Client: My target is a DUF4440 domain-containing protein from a Gemmatimonadota bacterium: MLAYLVVAATLLAPRPASPPAPDSAETIRSVLAFEDGRFAAMVRADTTWLRDALAEDLSYVHTSARSETKAQYLESVGSHRLHYEAFTPGERRVRLLSAAAAVVAGLAHARVESGGQLVEIDVRYLAVYERVGARWRFVAWQTTRVP

My starting minibinder is: MAYAIPLDSDFRLIVELSDDGRATLYVTDRDGRIRLRAEAPAEVLSYLRSEEGRRRLLEALRR

Backbone model:
Amino acid sequence: MLAYLVVAATLLAPRPASPPAPDSAETIRSVLAFEDGRFAAMVRADTTWLRDALAEDLSYVHTSARSETKAQYLESVGSHRLHYEAFTPGERRVRLLSAAAAVVAGLAHARVESGGQLVEIDVRYLAVYERVGARWRFVAWQTTRVP
Amino acid sequence: MAYAIPLDSDFRLIVELSDDGRATLYVTDRDGRIRLRAEAPAEVLSYLRSEEGRRRLLEALRR
């Protein structure tokens, strides 16, 4: 207990700023920012942003186990047959498989309209991202509904 | 491996674990700007995942 309080207090200690080098911290922050942007685009039904962000060979699996390709997912979002009112991630774990590949595992709360009915669920998800240069792409999505 | 832990609507804690038992801690704001950076033993993660740990960190950020 006391050791943890001392560690929390050391978080206040000033550290000299240094120029950032390419490192895992910047990569982790960038993939998290990309994922935040993807969720926001999904909620806004921004199919232009999503088309540029999604890999051509996207594998998207819903909690029902229904699978969608990139084209199918974009059409579902754009038509509002599936409309997300909110998608709110909690804690996320990020594993860098390489400088150009990341896996994000998270728990999220979703509010989604389907067939004119609002459904509110929690999901555990696994998302895979690849980066070419500075640009991330969303490659794979797998979810399990939390009972 | 890293953990991203929401603190409140303004701040996010990132804990990057290294193989040597150390952790690098970052607090970022809504724009992704680093507001705090520190190093600590990896054992701190369990405390910082707790409500008390997050509260103490937020208090420190607002001083």

Consultant: The structures and binding changes here are computational predictions, not experimental observations.

Client: Binder Y3 rests against target R93, and binder Y47 against target Y4. I'm worried Y3→F with Y47→Q might wreck binding. Should I be?

Consultant: Yes, predicted binding worsens sharply, with no reliable docked arrangement. The mutant loses a hydroxyl and an aromatic ring, and either could matter. Keep the starting design.

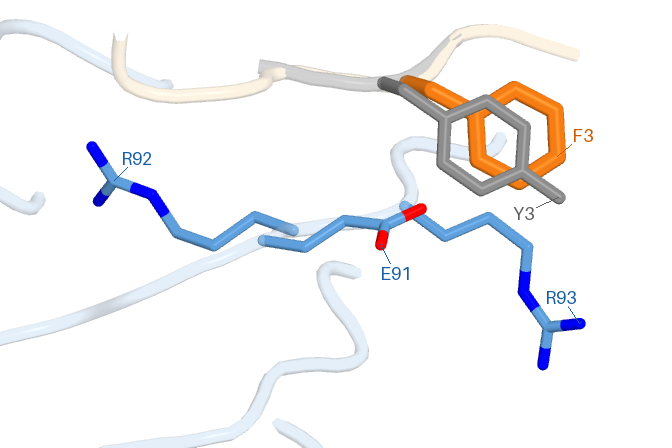
Binder Y3→F near target E91, R92 and R93, with the old side chain gray, the new one orange and target residues blue. Here and below, any dashes link polar atoms that lie close in one sampled model; some don't hold up in repeat predictions, and the text doesn't count them.

Client: Binder P6 touches target G90, while binder A38 has no steady contact. True or false: P6→V with A38→P strengthens binding.

Consultant: False; predicted binding is much weaker, and the placement is uncertain. Removing one proline and adding another may disturb both strands, so neither is kept.

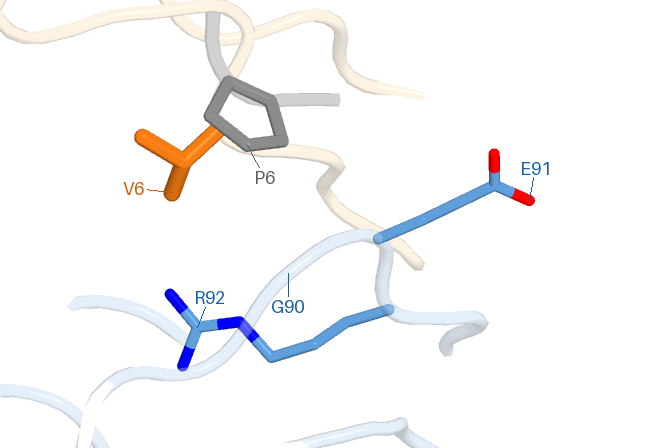
Binder P6→V, overlaid on the earlier pose, near target G90, E91 and R92.

Client: Binder R12 forms a salt bridge with target D36 but lies near the positive target R92. Binder L48 has no steady contact. Does R12→E with L48→Y give better affinity than the start?

Consultant: Yes, better predicted affinity. The binder shifts, and its E12 pairs with target R92 while sitting near the like-charged D36. Binder Y48 reaches target V7. The swapped pairing or the larger ring could be responsible. This becomes the best design so far.

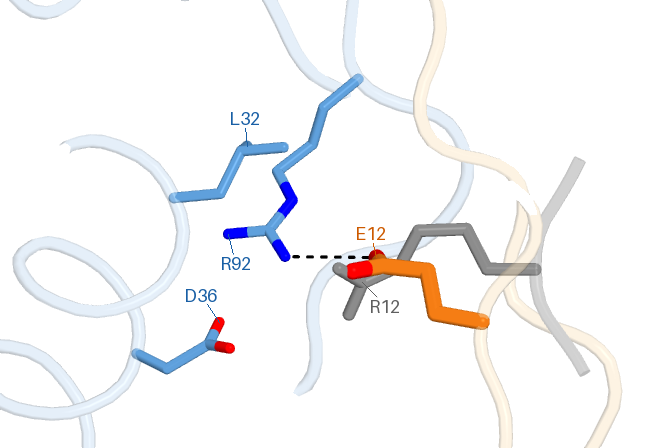
Binder R12→E near target L32, D36 and R92.

Client: Binder R22 has no steady partner, and binder R49 lies against target E91 in a salt bridge. Determine whether binding rises after R22→W with R49→L.

Consultant: No, it is predicted to fall steeply, leaving no dependable pose. Leucine cannot form that salt bridge, a plausible cause, though the bulky tryptophan may contribute. Both are dropped.

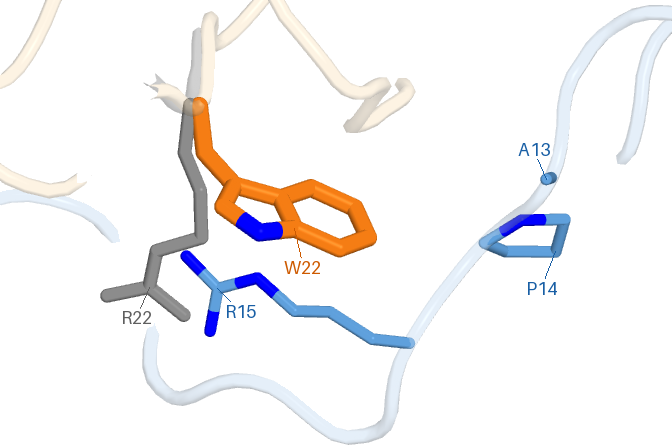
Binder R22→W near target A13, P14 and R15.

Client: I'm thinking about R56→E, at a binder helix position with no steady target contact. Worth it?

Consultant: Not for binding; little change is expected. The pose moves, but glutamate finds no partner either, so charge here seems unimportant. R56 stays.

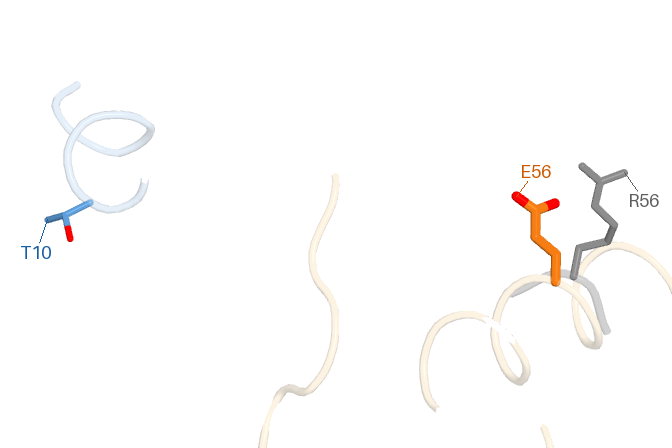
Binder R56→E near target T10.

Client: Binder I14 touches target L32. Binder E16 hydrogen-bonds to target S24 and leans on I28. Might I14→H with E16→D wreck binding?

Consultant: Yes, a severe loss is predicted, with no convincing placement. Histidine may be too polar beside leucine, and aspartate too short to reach the serine. Neither is kept.

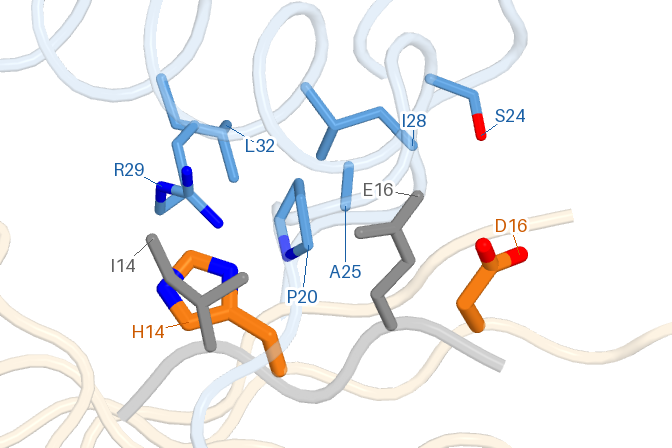
Binder I14→H and E16→D near target P20, S24, A25, I28, R29 and L32.

Client: In the best design so far, binder Y47 has no steady contact. True or false: Y47→L strengthens binding.

Consultant: False; predicted binding is essentially unchanged. The binder repositions and leucine also lacks a partner, suggesting the ring is dispensable here. Y47 stays.

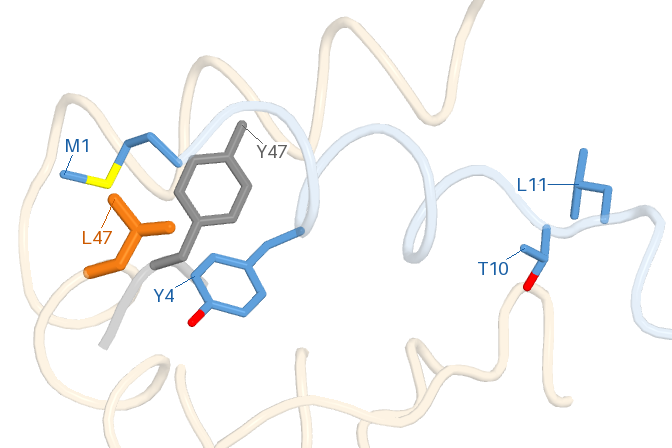
Binder Y47→L near target M1, Y4, T10 and L11.

Client: Binder R37 grazes target P19 and P20. Does R37→K improve affinity over the best design so far?

Consultant: No, predicted affinity is about equal. In a shifted pose, lysine brushes target R15, and binder R56 gains packing and a hydrogen bond with target Y4. These bring no evident benefit, so R37 stays.

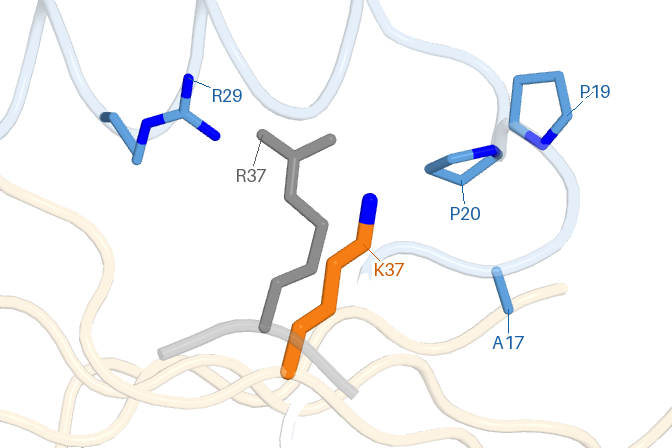
Binder R37→K near target A17, P19, P20 and R29.

Client: Binder A4 touches target L32 and shares a backbone hydrogen bond with R92. Binder Y48 contacts target V7. Determine whether binding rises after A4→G with Y48→K.

Consultant: No, it falls heavily in the prediction, and no trustworthy pose emerges. Glycine may loosen the paired strand, while lysine puts charge by a hydrophobic helix. Both are dropped.

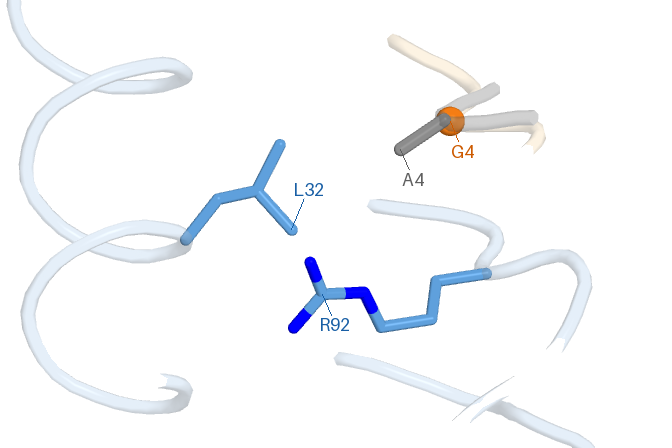
Binder A4→G, overlaid on the earlier pose, near target L32 and R92.

Client: Is R22→E worth it, given that binder R22 has no steady contact?

Consultant: Not for binding; no real change is expected. The pose shifts and binder R37 meets target A17, but the glutamate only skims target R15, probably too loosely to help. R22 stays.

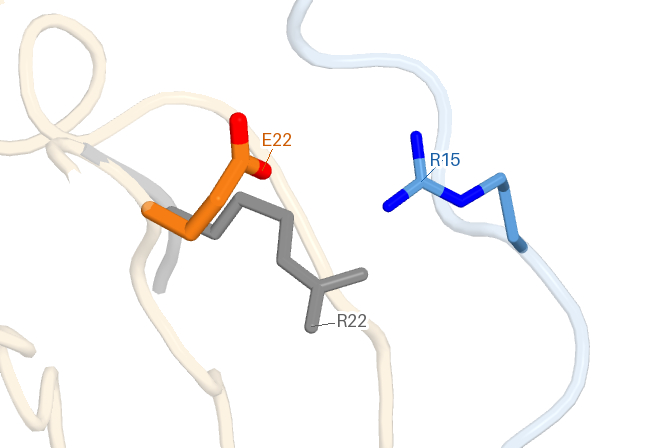
Binder R22→E near target R15.

Client: Binder L36, in the fourth strand, has no lasting contact. I'm worried L36→P might wreck binding. Should I be?

Consultant: No, it is predicted to enhance it. In a new pose, the proline nestles against target A13, P14, R15 and P16. Binder V27 and L57 gain target L11, and binder I34 gains A25, while packing on target I28 and L32 thins. The rigid ring may suit this proline-rich stretch. This is now the best design so far.

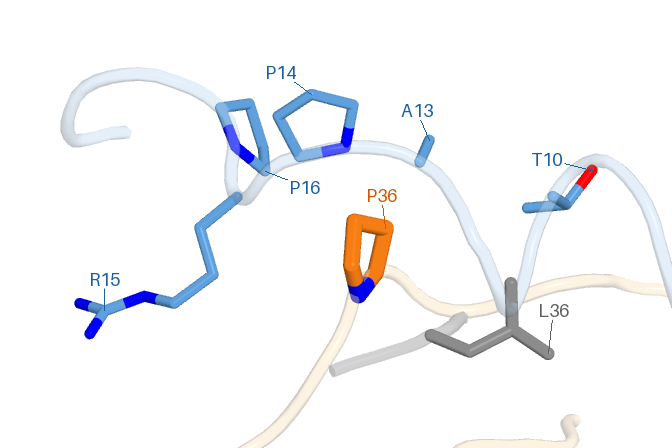
Binder L36→P near target T10, A13, P14, R15 and P16, with the old binder overlaid on the new pose.

Client: Binder E39 grazes target V7, and binder Y47 now touches target Y4. True or false: E39→N with Y47→H strengthens binding.

Consultant: False; modelled binding hardly changes. Asparagine makes no steady contact, and histidine still meets target Y4, apparently standing in for tyrosine. Neither is adopted.

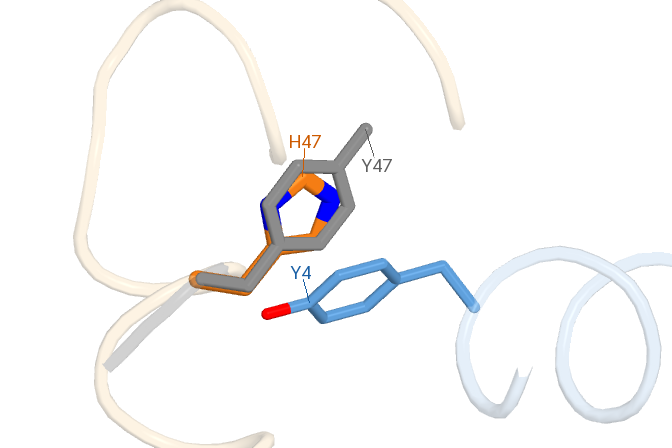
Binder Y47→H near target Y4.

Client: Binder Y26 touches target A25, and binder P36 lies along target A13 to P16. Does Y26→L with P36→L give better affinity?

Consultant: No, about equal predicted affinity. Binder L26 still touches target A25, while L36 loses the proline's contacts. The binder shifts, regaining packing on target I28 and L32 but shedding some on V7, L11 and A25. That trade may even out, so proline does not look essential. The best design so far stands.

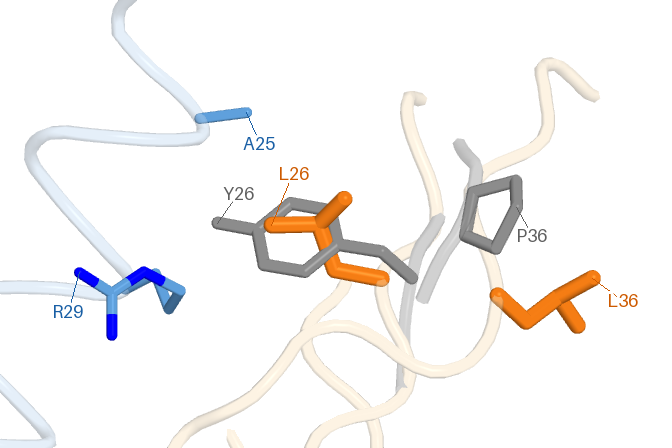
Binder P36→L and Y26→L near target A25 and R29, with the old binder overlaid on the new pose.

Client: Binder E16 still hydrogen-bonds to target S24 and touches I28. Determine whether binding rises after E16→Y.

Consultant: No, a large fall is predicted. Tyrosine keeps the I28 contact but loses the hydrogen bond. Binder R37 gains target A21, while packing on target L11, P16 and R29 diminishes. Together with the aspartate mutant, this suggests glutamate's reach and polar tip both matter. E16 stays.

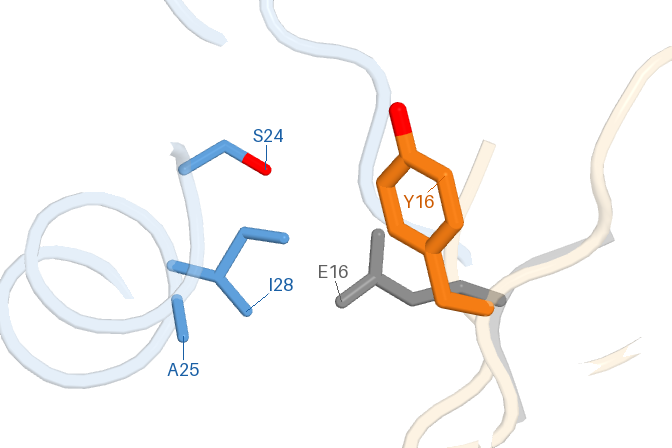
Binder E16→Y near target S24, A25 and I28.

Client: Binder T28 touches target R29, and binder A38 sits against target V7, T10 and L11. I'm thinking about T28→V with A38→G. Worth it?

Consultant: Probably, yes. A gain is predicted. Valine keeps the R29 contact, and glycine just brushes target S18 and P19. As the pose shifts, binder T24 and Y26 reach target P22, and binder P36 trades target R15 and P16 for P20. Binder V27 leaves target L11. Glycine may make room for the loop, or valine may steady its strand. Both join the best design so far.

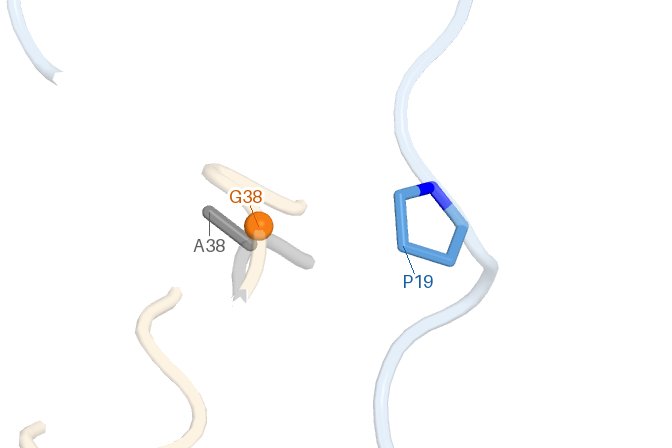
Binder A38→G near target P19, with the old binder overlaid on the new pose.

Client: Binder Y3 touches target R93, and binder A4 bonds to the backbone of target R92. Should I worry about Y3→F with A4→G?

Consultant: Yes, predicted binding worsens greatly. Both contacts survive and only binder M1's contact with target R95 disappears, which hardly explains the drop. Each mutation appears in an earlier poor mutant, but never alone. Neither is kept.

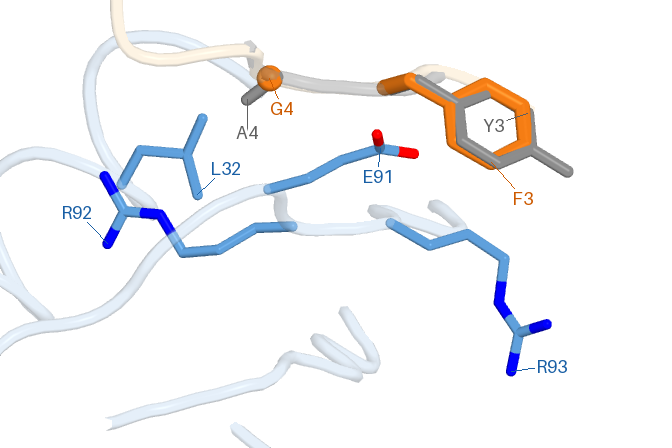
Binder A4→G and Y3→F near target L32, E91, R92 and R93.

Client: Which design is best overall?

Consultant: The one carrying R12→E, T28→V, L36→P, A38→G and L48→Y. It has a confidently modelled interface and is predicted to bind far better than the start: MAYAIPLDSDFELIVELSDDGRATLYVVDRDGRIRPRGEAPAEVLSYYRSEEGRRRLLEALRR

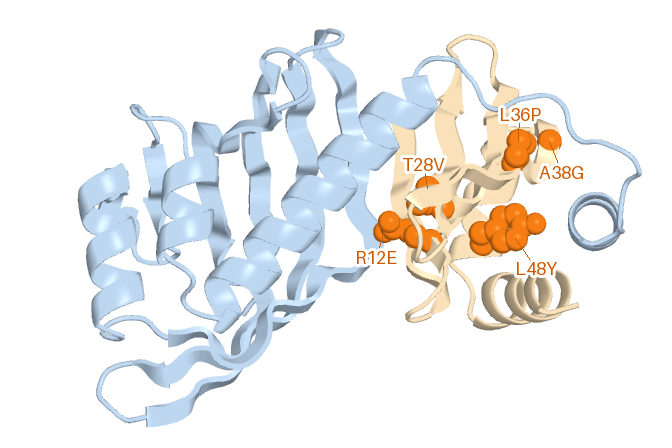
The final complex, with the target pale blue, the binder pale orange and side chains differing from the start as orange spheres.

Client: What does this target want from a binder?

Consultant: The predictions favor a binder strand running along target G90 to R95, with binder A2 and A4 bonding to the backbones of target V94 and R92. They favor glutamate at binder 16 for target S24 and I28, and salt bridges from binder E12 to target R92 and binder R49 to target E91.

Around these, they favor largely nonpolar packing: binder Y26, V28, I34 and P36 against target P20 to R29, and binder A40, V44 and Y48 against target L11, with glycine at binder 38. Binder positions 47 and 56 appear tolerant.

The clearest thing to avoid is replacing binder E16 with tyrosine. The predictions also disfavor Y3→F, A4→G, P6→V, I14→H, E16→D, A38→P, Y48→K and R49→L, though the evidence for each comes only from paired mutations.